# Recognizing a Mixed Surface on a DUF86 Protein

A surface that mixes methionines, aliphatic side chains and a tryptophan with carboxylates sets a binder two tasks: covering the nonpolar groups and accommodating the charges beside them. Such a site occurs on a bacterial DUF86 domain-containing protein, the target here of a 65-residue helical minibinder. All structures and outcomes described are model predictions, not experimental findings.

Target sequence: MSENRLPDYLDHIQQAATDVRSFVEGMAKDDFLADKRTQQAVIMSLIVIGEAATKVMDGYVEFTQAHADVPWRSMRNMRNRMAHGYFDINLDVVWETVQEWLPALLQQLPAVRQDADDEDRNDNCERGISDDC

Starting binder: QIPPEEFIRRLYRANPLAAMFALLGFSLLGSIEAPGDSEEARRIRERYARETPEMLALIERLKAQ

In silico complex, binder last:
């Protein structure tokens, strides 16, 4: 039997988005554009987000349909392109994503994560694994 | 089939965060589609390099509304 990895993938997205916010904390845009170490840390975290989104889409398609306000497809497609190489990524777009839009993802994720827990508990009840029903 | 500007505009209306991730991926397409040194390859890469800031400016205008 496959184990349910949906909560793990959602935790990966949440942690990576949180890490990105921490990495750029206190930076102005010009500081970010001059700081290759921080740029690479942010890019790696975006890859983690996209990889986790890919796993959710591959194994939990009904869940992605129920939470369509999360941009699963765009995150997967971004990661797929980064796998060919990320050196030419537009850092202005990275900065805008991190500063203006990643907080919106972090706002969405607690409810999405809770729904994954409710589905896991419900699935275990139907399979007779848990008495916590 | 649709122009990149119209694609980004439609995507932004549906989900602004999706538009940002799509633009991140768009910024990489020049290197993916045109990896060589031919004049056509350079022209393609220059097009993506020009269009990416234009699409970011579009998103910033949509955000300000």
């Amino acid at each position: 039997m496959s184990e349910n990895r949906l909560p793990d993938y959602l935790d990966h997205i949440q942690q990576a988005a949180t890490d990105v916010r921490s990495f750029v904390e206190g930076m102005a845009k010009d500081d970010f554009l001059a700081d290759k170490r921080t740029q690479q840390a942010v890019i790696m975290s975006l890859i983690v987000i996209g990889e986790a989104a890919t796993k959710v889409m591959d194994g939990y398609v009904e869940f992605t349909q129920a939470h369509a306000d999360v941009p699963w497809r765009s995150m997967r497609n971004m990661r797929n392109r980064m796998a060919h190489g990320y050196f030419d990524i537009n850092l202005d777009v990275v900065w805008e994503t991190v500063q203006e839009w990643l907080p919106a993802l972090l706002q969405q994720l607690p409810a999405v994560r809770q729904d994954a827990d409710d589905e896991d508990r419900n699935d275990n009840c139907e399979r007779g694994i848990s008495d916590d029903c | 089939q649709i122009p990149p500007e119209e694609f980004i505009r439609r995507l932004y209306r549906a989900n602004p965060l999706a538009a940002m991730f799509a633009l991140l991926g768009f910024s990489l397409l020049g290197s993916i589609e045109a990896p060589g040194d031919s004049e056509e390859a350079r022209r393609i890469r220059e097009r993506y390099a020009r269009e990416t800031p234009e699409m970011l400016a579009l998103i910033e205008r949509l955000k300000a509304q």

The binder's second helix lays Leu17, Met20, Phe21, Leu24 and Leu28 along the site, while its third passes the target's Asp92, Glu96 and Glu100. Replacements are always in the binder, and each mutant is compared with the incumbent, the best design so far.

## Met20Gln/Leu28Ala/Lys63Arg

Predicted binding is far weaker for Met20Gln/Leu28Ala/Lys63Arg. In the incumbent, Met20 touches target Glu96, Thr97 and Trp101; Leu28 meets target Arg81, Met82, Tyr86 and Ile89; and Lys63 pairs with target Glu96 and Glu100. The mutant cannot be placed reliably. Lost nonpolar contact is a plausible cause, but the three effects are entangled.

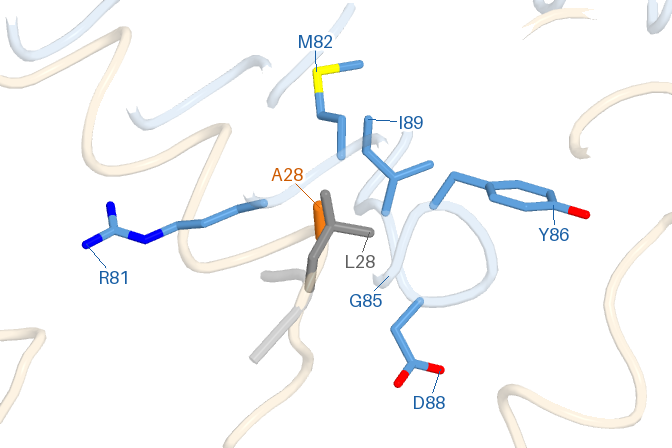
Leu28Ala near target Arg81, Met82, Tyr86 and Ile89, with the old side chain gray, the new one orange and target residues blue. The close-ups each come from a single predicted structure, whose polar contacts are dashed; the text counts only contacts that most of the models share.

## Gly25Val

Gly25Val is predicted to be very harmful. This helix 2 glycine only grazes target Met78 and Arg81, and with valine no dependable complex emerges. A branched side chain probably lacks room where the helix approaches the target.

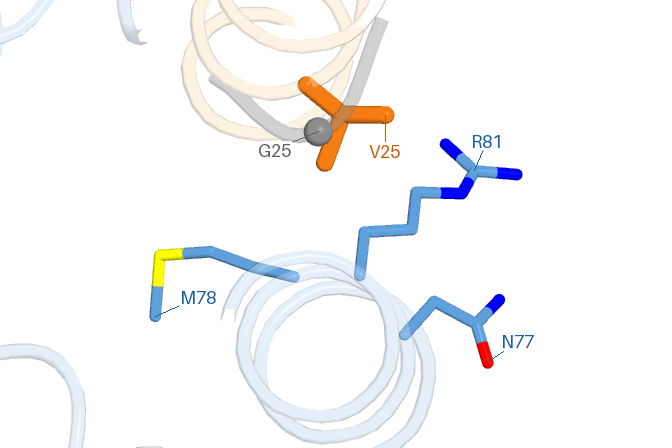
Gly25Val overlaid on the incumbent's pose, beside target Asn77, Met78 and Arg81.

## Pro53Glu

Pro53Glu improves predicted binding and is carried forward. Proline in helix 3 scarcely reaches target Asn90, whereas glutamate hydrogen-bonds to it. That bond, and perhaps a more regular helix without proline, appears to outweigh the nearby negative charge of target Asp92.

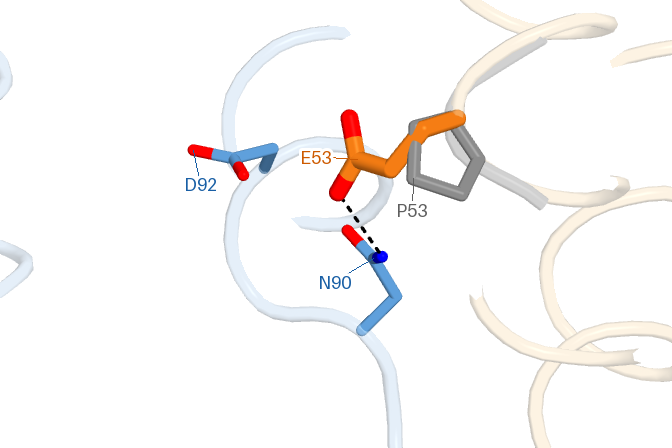
Pro53Glu with target Asn90 and Asp92.

## Met20Ser

The Met20Ser mutant underperforms badly in silico. Methionine extends from helix 2 to target Glu96, Thr97 and Trp101, while serine leaves the binding mode uncertain. It is presumably too short to cover the same surface.

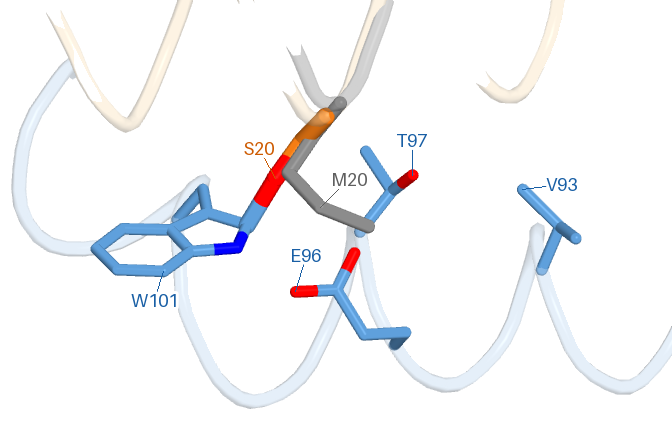
Met20Ser among target Val93, Glu96, Thr97 and Trp101.

## Leu56Asn

With Leu56Asn, predicted binding is sharply reduced. Leucine on helix 3 rests against target Asp92, Val93 and Glu96, and the mutant has no well-defined placement. Despite the acidic neighbors, this position seems to need hydrocarbon to cover the valine and the carbon stems of the acids.

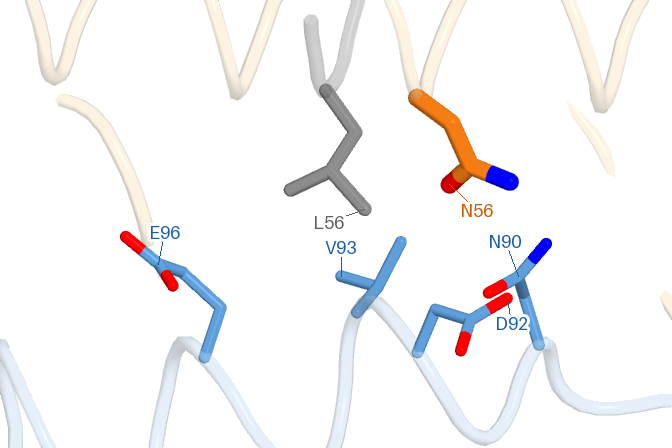
Leu56Asn superimposed on the incumbent's pose, near target Asp92, Val93 and Glu96.

## Met20Gln

Met20Gln alone is inferior by the score. Glutamine keeps contact with target Thr97 and Trp101 and hydrogen-bonds to both, but gives up Glu96. Elsewhere, binder Ser27 loses target Asn90 and binder Leu28 loses target Tyr86, although binder Asn15 and Phe21 gain contacts. Glutamine's length may explain why it costs less than serine, yet its hydrogen bonds may not repay the removal of water from an amide.

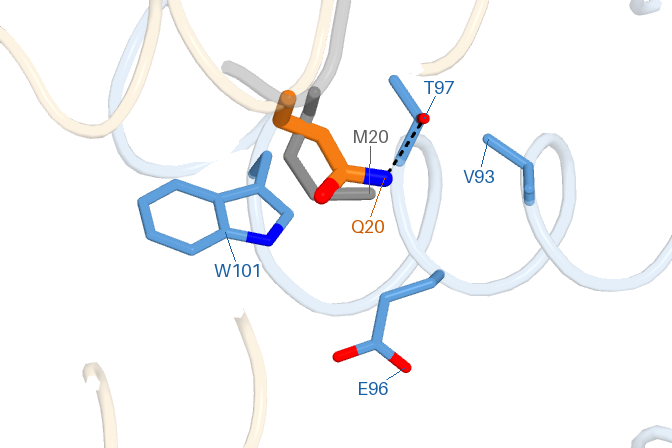
Met20Gln with target Glu96, Thr97 and Trp101.

## Arg13His/Met20Gln/Glu60Arg

Arg13His/Met20Gln/Glu60Arg outperforms the incumbent in silico, and all three replacements are kept. On helix 3, Glu60 puts a negative charge beside target Glu96; arginine forms a salt bridge there instead, though it lies near target Lys29. Gln20 repeats its hydrogen bonds, position 13 in helix 1 has no lasting target contact in either form, and binder Ile59 now reaches target Trp101.

Since Met20Gln alone is unfavorable, the other two replacements together make the difference. The charge reversal is the likelier contributor, but no mutant isolates it.

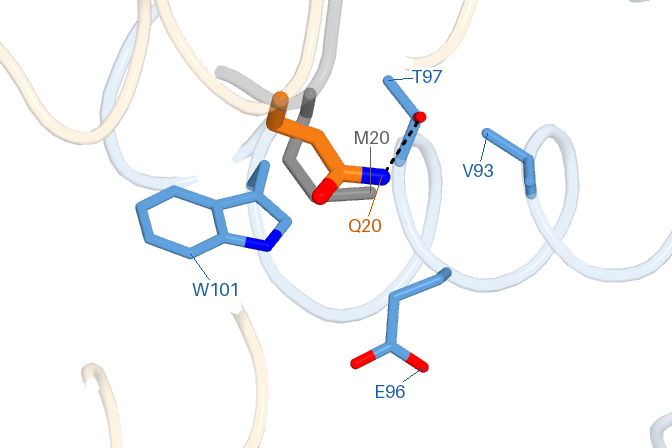
Met20Gln in the triple mutant, with target Val93, Glu96, Thr97 and Trp101.

## Ile59Met

Predicted binding is essentially unchanged by Ile59Met, so isoleucine stays. Either side chain leans from helix 3 onto target Trp101, suggesting that this contact accepts more than one nonpolar shape.

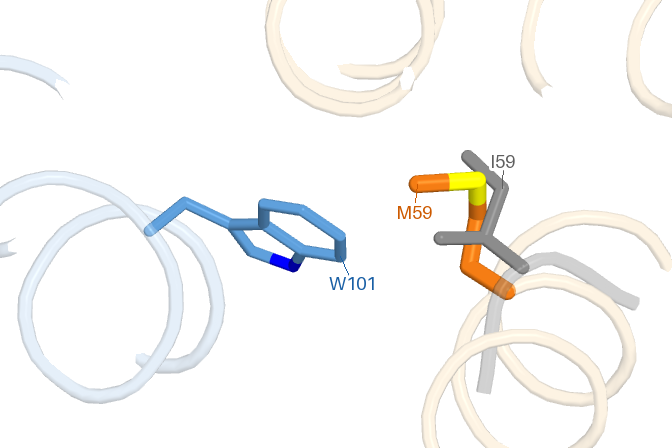
Ile59Met beside target Trp101.

## Pro16Tyr

Pro16Tyr makes predicted binding much weaker. Proline, at the start of helix 2, sits against target Trp101, and the tyrosine mutant finds no convincing orientation. The larger ring may crowd the indole, or the helix may depend on proline's rigidity at its start.

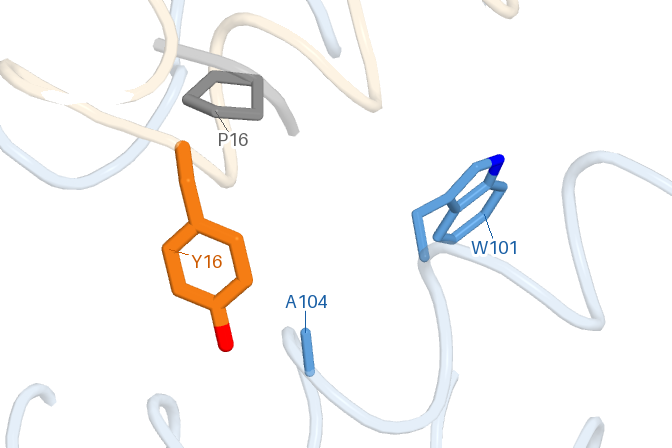
Pro16Tyr with target Trp101 and Ala104.

## Ala18Asp/Phe21Ile/Ile32Met

Ala18Asp/Phe21Ile/Ile32Met is far inferior by the score. All three positions lie in helix 2. Ala18 adjoins target Pro71 and Ser74; Phe21 spreads over target Pro71, Ser74, Met75, Met78 and Thr97; and Ile32 meets target Arg81 and His84. The mutant's contacts cannot be assigned with confidence. Burying a carboxylate and removing a broad aromatic ring could each be costly.

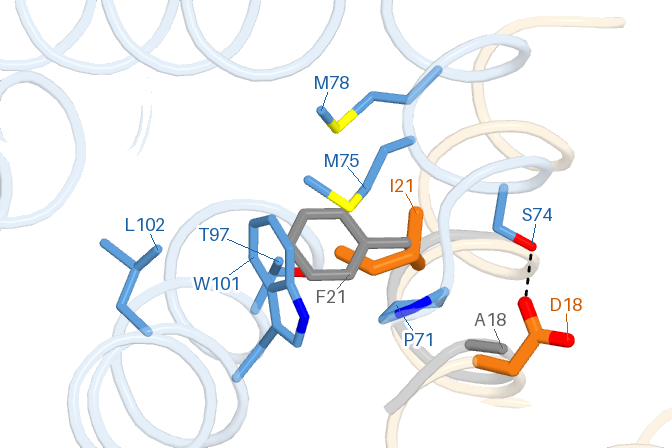
Phe21Ile and Ala18Asp near target Pro71, Ser74, Met75 and Met78.

## Pro3Ser

Predicted binding is stronger with Pro3Ser, and this mutant becomes the incumbent. Neither residue, in the binder's N-terminal loop, engages the target consistently, so the contacts do not explain the gain.

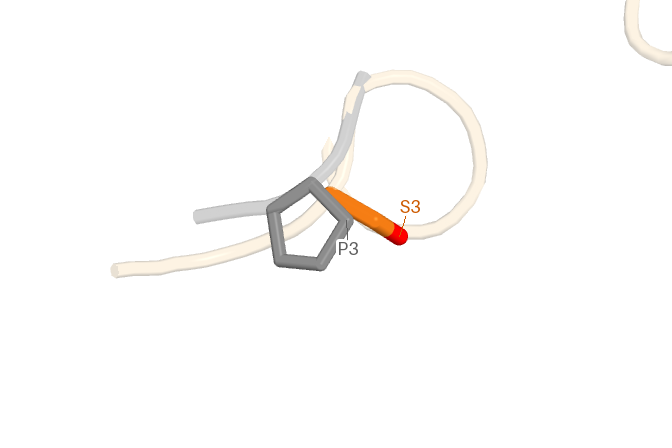
Pro3Ser, with no target residue near enough to draw.

## Ala18Ile

Ala18Ile is predicted to be harmful. Both residues touch target Pro71, but the backbone hydrogen bond from position 18 to target Ser74 disappears. Binder Asn15 and Ser31 also lose target Ala68 and Asp88, respectively, while contacts form with target Ala104 and Arg81. These scattered changes suggest that the added bulk shifts helix 2.

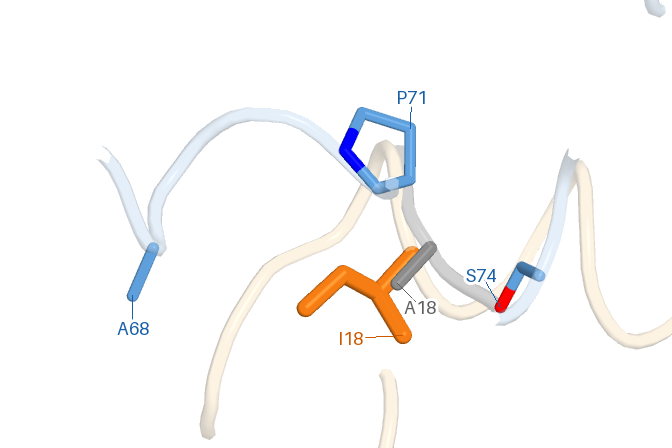
Ala18Ile with target Ala68, Pro71 and Ser74.

## Leu11His

Leu11His greatly reduces predicted binding. Leucine in helix 1 only brushes target Ser74, and histidine makes no persistent contact. Binder Asn15 loses its hydrogen bond to target Ala68, while binder Lys63 gains one to target Glu100. Such small changes hardly explain the result; leucine may instead support the binder's own fold.

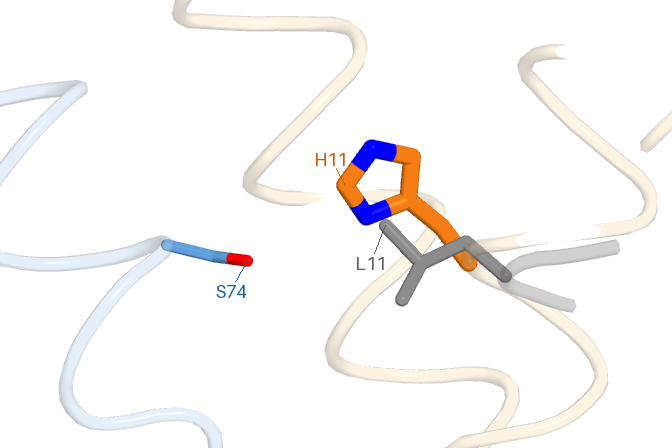
Leu11His near target Ser74.

## Leu17Ile

Leu17Ile is predicted to be harmless but brings no clear gain, and leucine is retained. Both isomers reach from helix 2 to target Pro71 and Trp101. Isoleucine exchanges target Leu105 for Ala104, and binder Phe21 picks up Leu105, which may compensate.

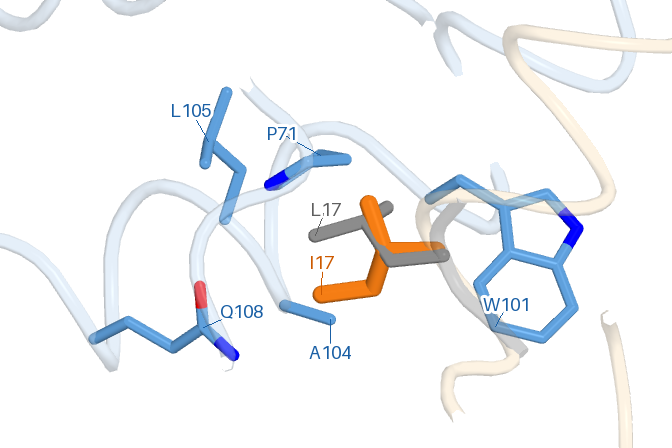
Leu17Ile among target Pro71, Trp101, Ala104 and Leu105.

## Phe21Asn/Leu24Tyr/Thr52Ala

In silico, Phe21Asn/Leu24Tyr/Thr52Ala underperforms by a wide margin. The incumbent's Phe21 covers target Met75 and Met78, its Leu24 nestles among target Met78, Ile89, Val93 and Val94, and its Thr52 touches target Asn90. No trustworthy arrangement is found for the mutant. Polarity at 21 and bulk at 24 plausibly spoil the nonpolar center, though the loss cannot be apportioned.

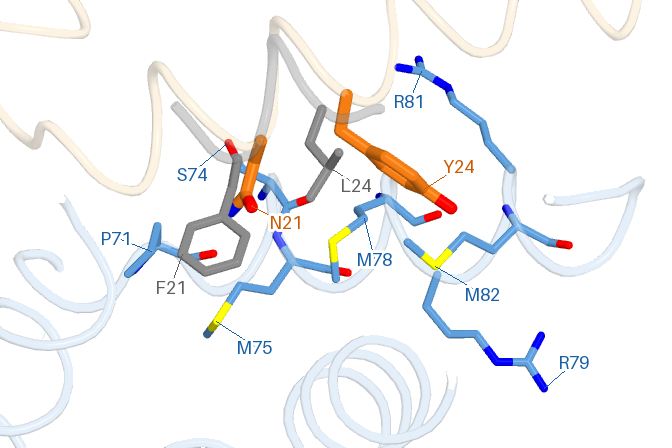
Phe21Asn and Leu24Tyr overlaid on the incumbent's pose, with target Pro71, Met75, Met78 and Met82.

## Pro16Trp/Leu56Phe/Lys63Leu

For Pro16Trp/Leu56Phe/Lys63Leu, predicted binding is far weaker. Beforehand, Pro16 and Lys63 both touch target Trp101, Lys63 pairs with target Glu100, and Leu56 lies against target Asp92 and Glu96. Afterward the binding geometry is unresolved. Leucine cannot form the salt bridge and either aromatic ring may be too large, but their separate costs are unknown.

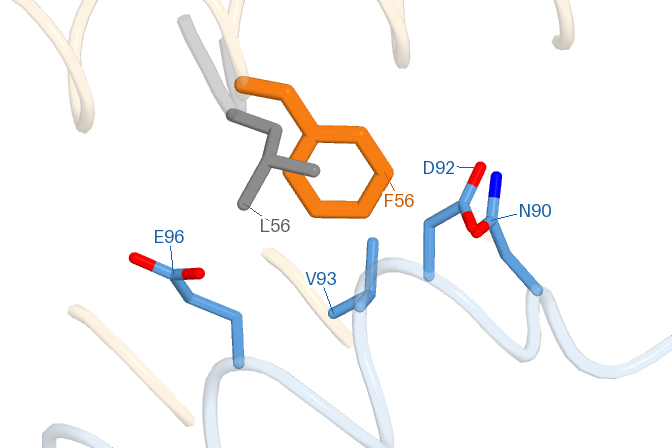
Leu56Phe set on the incumbent's pose, near target Asp92, Val93 and Glu96.

## The resulting design

The best design overall carries Pro3Ser/Arg13His/Met20Gln/Pro53Glu/Glu60Arg. Its predicted binding is far stronger than that of the starting binder, and its interface is modelled with confidence.

Final sequence: QISPEEFIRRLYHANPLAAQFALLGFSLLGSIEAPGDSEEARRIRERYARETEEMLALIRRLKAQ

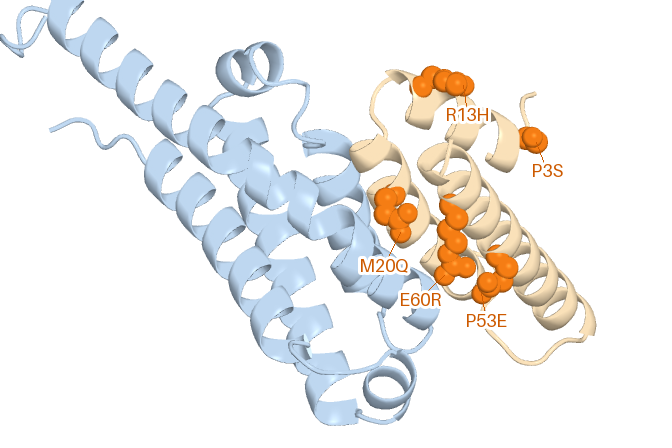
The whole final complex, with the target pale blue, the binder pale orange and side chains that differ from the start as orange spheres.

## What the target asks of a binder

The predictions favor a nonpolar stripe on binder helix 2: leucine or isoleucine at 17, with Phe21, Leu24 and Leu28 covering the target's methionine-rich surface, although the last three are changed only in combination. Compact residues are preferred at 16, 18 and 25, namely proline, alanine and glycine. Position 20 needs reach toward target Thr97 and Trp101; methionine beats glutamine in direct comparison, and glutamine survives only alongside other replacements.

On helix 3, they favor Glu53 bonding to target Asn90, leucine at 56, and isoleucine or methionine at 59 against target Trp101. The best design also sets Arg60 and Lys63 opposite target Glu96 and Glu100. Outside the main interface, binder Leu11 and Ser3 are preferred for reasons the contacts leave open. The predictions argue against adding bulk at the compact positions and against short polar side chains at 20 or 56.